# Side-chain chemistry of a nanobody interface with a SinR family protein

The site considered here, on a SinR family protein from the Parcubacteria group, sets a problem of mixed chemistry. Its helices place nonpolar and aromatic groups close to charges of both signs, so a binder must cover the former without stranding the latter. The binder is a nanobody (VHH) of 116 residues.

Target sequence: MTHLISYSLHRPGQEYSRLYKAIESISGTYWHHTTSAWLVETPLSAKQVYDLISPYALDANDEIVVFRLQGDWYGKINESDGLNWLHKRKFL

Starting nanobody: QVQLQESGGGLVQAGGSLRLSCVASGRTFGLPLMVWFRQAPGKERKFVAAIGGGTGYYAESVKGRFTISRDNAKNTVHLQMNSLKPEDTAVYYCHSFDVDTLDPYWGKGTQVTVSS

Co-folded model of the target and the binder:
Amino acid sequence: MTHLISYSLHRPGQEYSRLYKAIESISGTYWHHTTSAWLVETPLSAKQVYDLISPYALDANDEIVVFRLQGDWYGKINESDGLNWLHKRKFL
Amino acid sequence: QVQLQESGGGLVQAGGSLRLSCVASGRTFGLPLMVWFRQAPGKERKFVAAIGGGTGYYAESVKGRFTISRDNAKNTVHLQMNSLKPEDTAVYYCHSFDVDTLDPYWGKGTQVTVSS
Repeated sequence: MTHLISYSLHRPGQEYSRLYKAIESISGTYWHHTTSAWLVETPLSAKQVYDLISPYALDANDEIVVFRLQGDWYGKINESDGLNWLHKRKFL
Repeated sequence: QVQLQESGGGLVQAGGSLRLSCVASGRTFGLPLMVWFRQAPGKERKFVAAIGGGTGYYAESVKGRFTISRDNAKNTVHLQMNSLKPEDTAVYYCHSFDVDTLDPYWGKGTQVTVSS
């Protein structure tokens, strides 16, 4: 299963390195080629993903939403490994 | 630096139980998230269970059969595996990262083999 993690973080991005590592640590493979979104391969539900990573959001105003992705995707990614990663996913 | 060492794997008949342990040694005070993955031959490594803040999280395929727990005094995480099935056969790895240095750590793995 592929999940989108989308966030709005209200401190400088370098202060969230623990959040980024938590996202990496709960997934065997992940995609982070946009400023404020990750894709993760995980058998977890969206709520379980949120519960595991949300302790690392530092600001009371930080926003994190997690979606399970199904169906189609389209877009432009400048980095070829990021594009290849997307083509390998089965969004079921 | 942190070292993770798994133990408790072995050969068991279907329906049996095993208890895996992951002992963290070295600088360990920064490991609040502990994760178990497993990898069957020729397959990708897959999430099994995680413990964060004392709450366990499970892949649907193991929910109700496996229980993750942590003993912070001993820097040890356990995976109690009940009602084992042949499809649970894999090498089991524990994983974490240090919240201060951000270094990732992986154990060497422990083999679990479930015979029918």

Residues are numbered sequentially along each chain, rather than by an antibody convention. All structures and outcomes are computed, and none has been confirmed by experiment.

In the starting model, the nanobody's CDR3 lies along the target helix bearing S17, R18, K21, A22 and S25. CDR2 meets a second helix at Q48, D51 and L52, CDR1 touches target Y56, and framework phenylalanines cover target S27, P43 and L44. Each mutant is built from the running best, initially this design, and compared with it.

## L102A and P104K

The CDR3 mutations L102A and P104K give a predicted loss. The leucine spans target S17, R18 and K21, whereas alanine reaches only K21. K104 replaces a proline that has no steady contact, lying against target K21 and forming a salt bridge with E24. However, the bridge from binder D100 to target R18 disappears, and the weakened hold on this end of the helix may outweigh the new pairing.

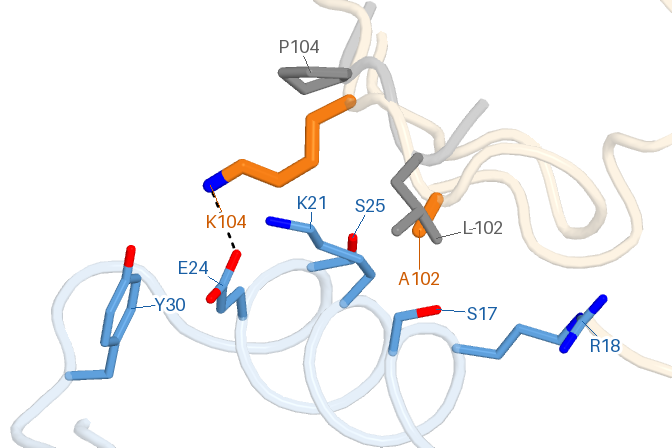
L102A and P104K beside target S17, R18, K21, E24, S25 and Y30, with old side chains gray, new ones orange and target residues blue, as in all close-ups. Only one of the repeated predictions is pictured each time, with dashes for its possible hydrogen bonds; some don't hold up in repeat predictions, and the text doesn't count them.

## F97L and D100S

With F97L and D100S in CDR3, computed binding goes down sharply. The mutant cannot be placed confidently on the target. It gives up both an aromatic ring covering target K21, A22 and S25 and the carboxylate paired with R18, and either could be responsible.

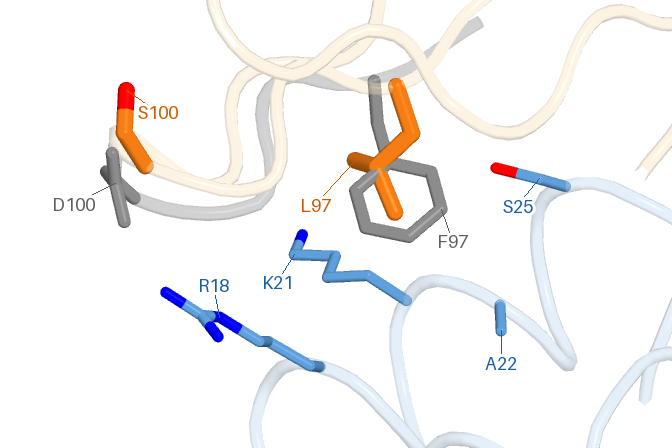
F97L and D100S with target R18, K21, A22 and S25.

## H95M and D100E

H95M with D100E ranks far worse, and no reliable arrangement of the complex emerges. Methionine cannot reproduce the hydrogen bond from H95, in CDR3, to target S25. Glutamate retains the charge that attracts target R18, but its extra methylene may misplace it.

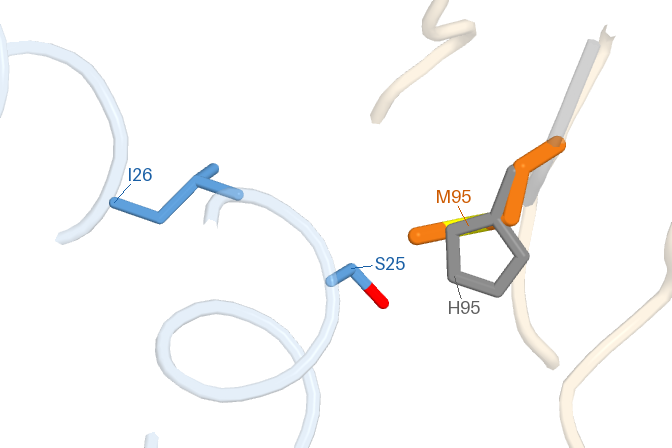
H95M, laid onto the earlier design's pose, near target S25 and I26.

## F97D and L102F

Predicted affinity falls steeply with F97D and L102F. The binding mode becomes uncertain, leaving no new contacts to interpret. Aspartate plausibly suits the nonpolar surface around target A22 poorly, while a rigid ring may fit less well than leucine among target S17, R18 and K21.

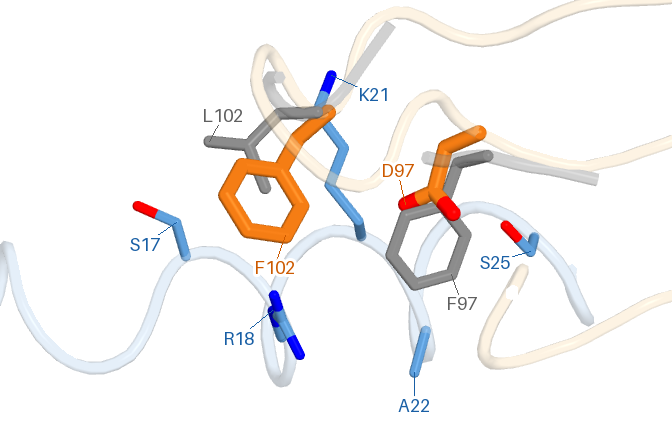
F97D and L102F with target S17, R18, K21, A22 and S25.

## G52Q and V99P

G52Q and V99P together are predicted to boost binding. In CDR2, glycine only grazes target L52, but glutamine hydrogen-bonds to that residue's backbone and to target Y56, also resting against the ring. In CDR3, proline stays against target R18 but loses valine's backbone hydrogen bond to it. Framework E44 gains a salt bridge with target R89, while binder L33 and A50 each lose a contact.

The glutamine's new bonds offer the likeliest explanation, although the mutations are not separated. Both carry forward into the running best.

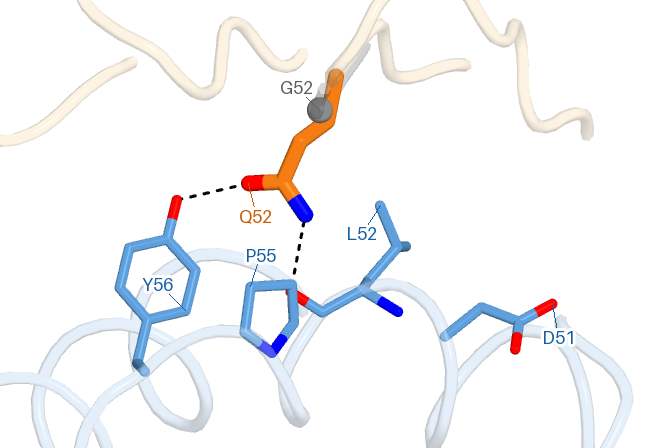
G52Q with target D51, L52, P55 and Y56.

## L33W and Y57K

A large predicted loss follows L33W and Y57K. No dependable pose is found. L33, in CDR1, sits at the edge of contact with target S25, I26, L52 and Y56, where tryptophan may be too bulky. In CDR2, lysine removes a ring that spans target Q48, D51 and L52.

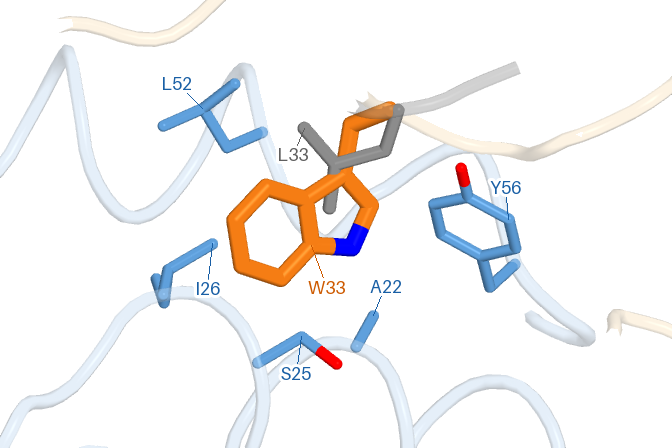
L33W, laid onto the earlier design's pose, among target A22, S25, I26, L52 and Y56.

## P99I and P104K

Computed binding goes up with P99I and P104K. Isoleucine restores the backbone hydrogen bond to target R18 and, unlike proline, also reaches Y56. K104 again pairs with target E24, despite the like charge of neighbouring K21, and binder Q52 adds a bond to the backbone of target D51.

P104K thus appears in both a loss and a gain, which suggests that its partner mutation matters; here L102 is intact. This mutant becomes the running best, carrying Q52, I99 and K104.

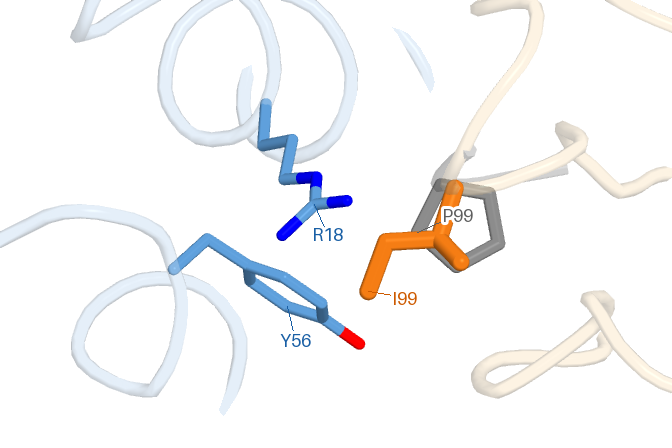
P99I with target R18 and Y56.

## Y58T and F97Y

The pair Y58T and F97Y ranks much worse. Position 58, in CDR2, remains peripheral to target L44 and Q48. Y97 keeps phenylalanine's contacts with target K21, A22 and S25 but loses the one it now makes with Y56. The added hydroxyl may be poorly accommodated, though so small a contact change does not explain the size of the drop.

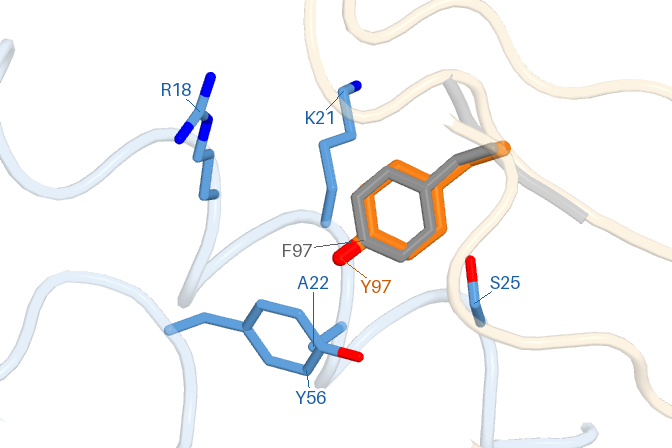
F97Y with target R18, K21, A22, S25 and Y56.

## A59S and F97L

A59S and F97L are predicted to diminish binding. Serine, in CDR2, preserves alanine's contact with target P43. Leucine retains only target K21, giving up A22, S25 and Y56, and binder K104 also loses its packing against K21. The smaller side chain at 97 probably leaves the space between the target helices underfilled.

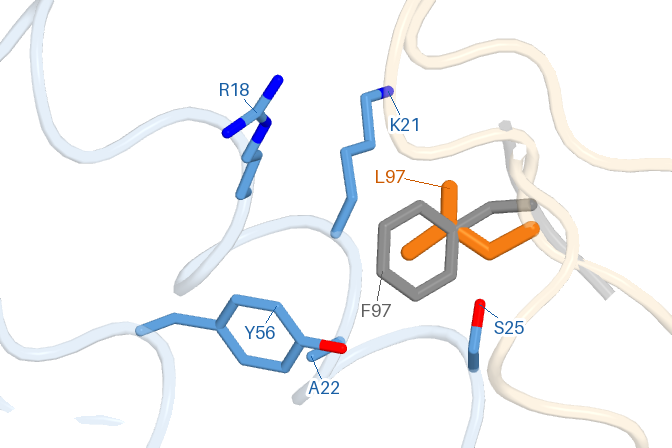
F97L with target R18, K21, A22, S25 and Y56.

## Y57H and L102K

Under Y57H and L102K, predicted affinity falls. Histidine keeps target L52 but not Q48 or D51, and binder Q52 loses its bond to the D51 backbone. K102 still touches target S17 and K21, yet brings a positive charge close to R18. Reduced coverage and repulsion may both contribute.

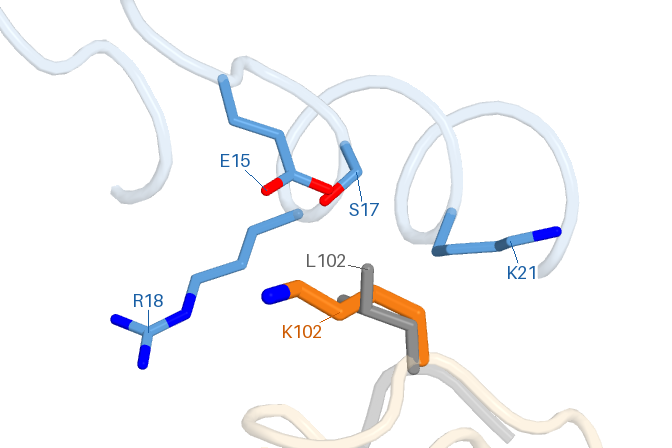
L102K with target E15, S17, R18 and K21.

## L33F and F97L

L33F combined with F97L produces a large predicted loss. F33 makes new contacts with target A22, I26, L52 and Y56, while L97 holds only K21 and S25. Binder Q52 loses its bond to the target D51 backbone and its packing against Y56. Since F97L costs less alongside A59S, the ring at 33 may disturb its neighbours more than it helps.

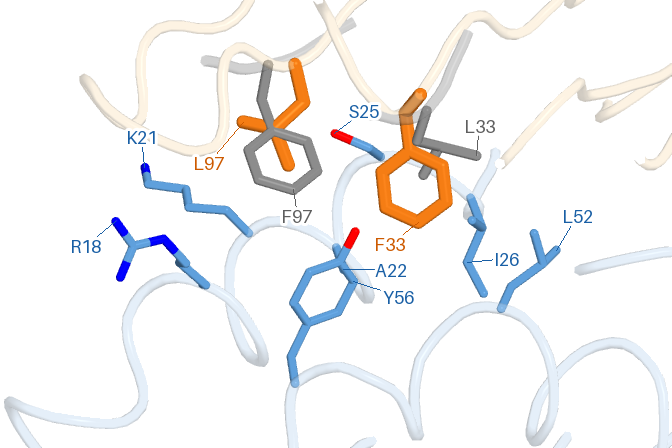
L33F and F97L with target R18, K21, A22, S25, I26, L52 and Y56.

## Y58F and L102R

Y58F with L102R ranks worse. F58 stays at the margin of the interface. Arginine keeps all of leucine's contacts and adds a hydrogen bond to target S17, but, like lysine, places positive charge beside R18. That repulsion may outweigh the bond, although binder Q52 also loses contacts with target D51 and L52.

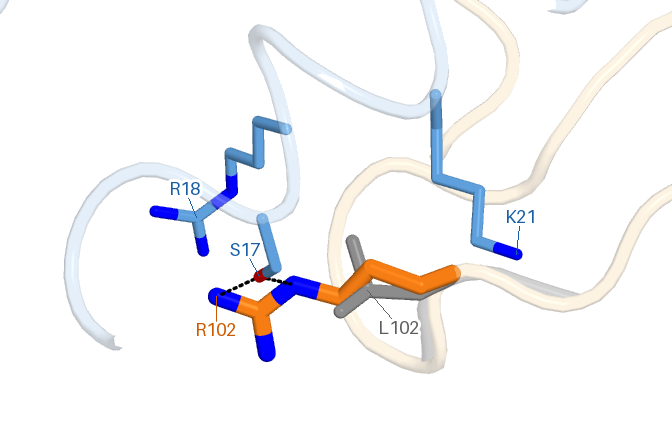
L102R with target S17, R18 and K21.

## Y57K and K104H

Computed binding goes down markedly with Y57K and K104H. K57 forms a salt bridge with target D51 and still touches L52, but leaves Q48, and binder Q52 loses its bond to the D51 backbone. H104 exchanges the salt bridge with target E24 for hydrogen bonds to E24 and S25. These polar contacts apparently cannot replace the tyrosine ring and the original charge pair together.

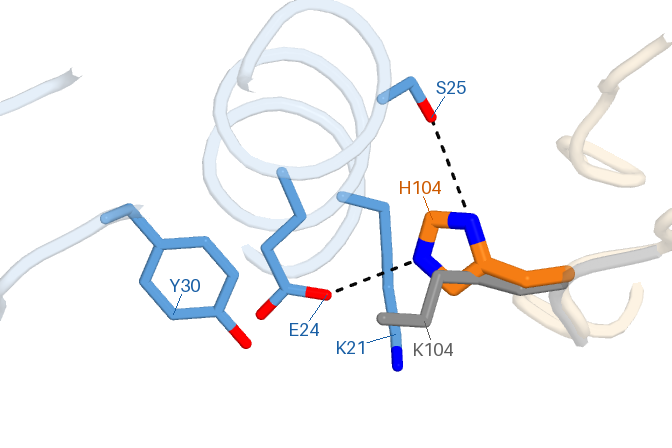
K104H with target K21, E24, S25 and Y30.

## Q52I and I99V

Q52I and I99V lead to a predicted loss. I52 still touches target Y56, but its hydrocarbon side chain cannot make glutamine's hydrogen bonds. V99 keeps its backbone bond to target R18 while falling short of Y56, and binder P32 loses that tyrosine too. Both mutations seem to loosen the hold around Y56.

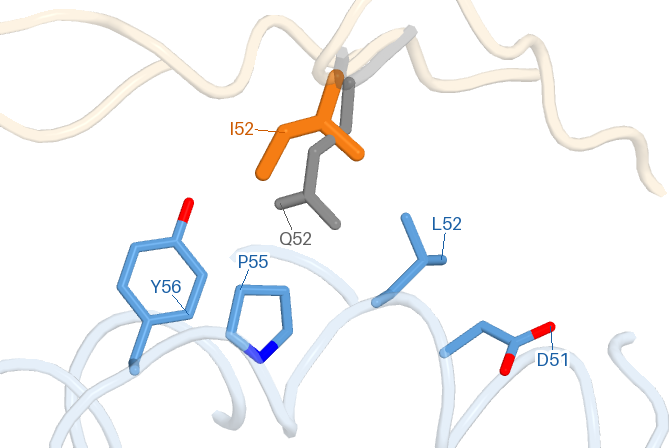
Q52I with target D51, L52, P55 and Y56.

## Y57L and I99E

Predicted affinity falls substantially with Y57L and I99E. L57 touches only target L52. E99 preserves isoleucine's contacts and adds a hydrogen bond to target Y56, but forms no salt bridge with R18. Binder P32 and Q52 both lose their packing against Y56, suggesting that a carboxylate disrupts this cluster.

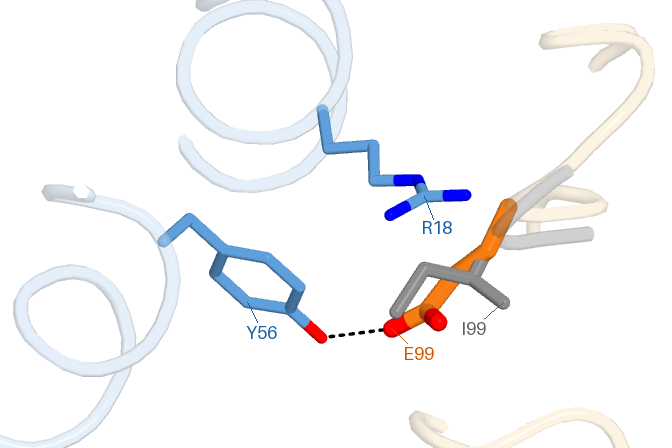
I99E with target R18 and Y56.

## Y57L and I99V

Y57L with I99V ranks worse. Leucine reaches target Q48 and L52 but not D51, and valine again misses target Y56. Binder Q52 loses its bond to the D51 backbone, as in every modelled complex that replaces Y57, so the tyrosine may help position it. The loss is milder than with Y57L and I99E, indicating that valine suits position 99 better than glutamate in this background.

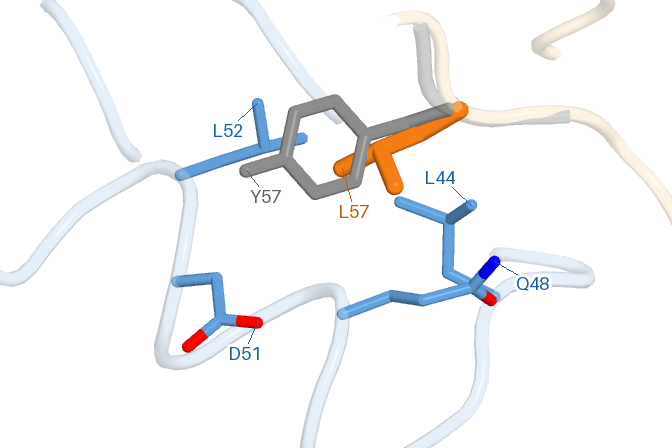
Y57L with target L44, Q48, D51 and L52.

## What the target asks of a binder

The best design overall is the mutant made by P99I and P104K, which differs from the start by G52Q, V99I and P104K. It ranks far better than the starting nanobody, and its predicted interface is moderately confident.

Final nanobody: QVQLQESGGGLVQAGGSLRLSCVASGRTFGLPLMVWFRQAPGKERKFVAAIQGGTGYYAESVKGRFTISRDNAKNTVHLQMNSLKPEDTAVYYCHSFDIDTLDKYWGKGTQVTVSS

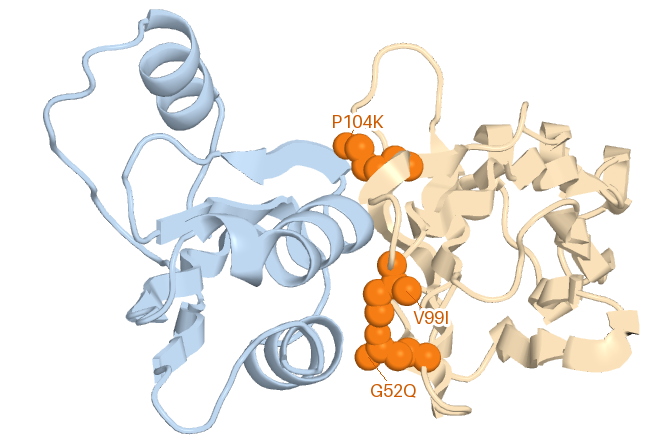
The final complex, with the target pale blue, the binder pale orange and side chains that differ from the start as orange spheres.

Because the mutations come in pairs, preferences at single positions remain inferences. In CDR3, the predictions favor a nonpolar core of F97 against target K21, A22, S25 and Y56, I99 between R18 and Y56, and L102 across S17, R18 and K21. Around it, they favor matched polar partners: H95 for target S25, D100 for R18 and K104 for E24.

In CDR2, the predictions favor glutamine at 52, bonding to target Y56 and the backbone of D51 and L52, and tyrosine at 57, spanning Q48, D51 and L52. Framework F37 and F47 provide aromatic cover and E44 pairs with target R89, though none of these three is varied.

The predictions argue against replacing F97 or Y57, enlarging L33, or placing a cation at 102 or a carboxylate at 99. On this surface, an extra contact appears to be worth little if it disturbs those already made.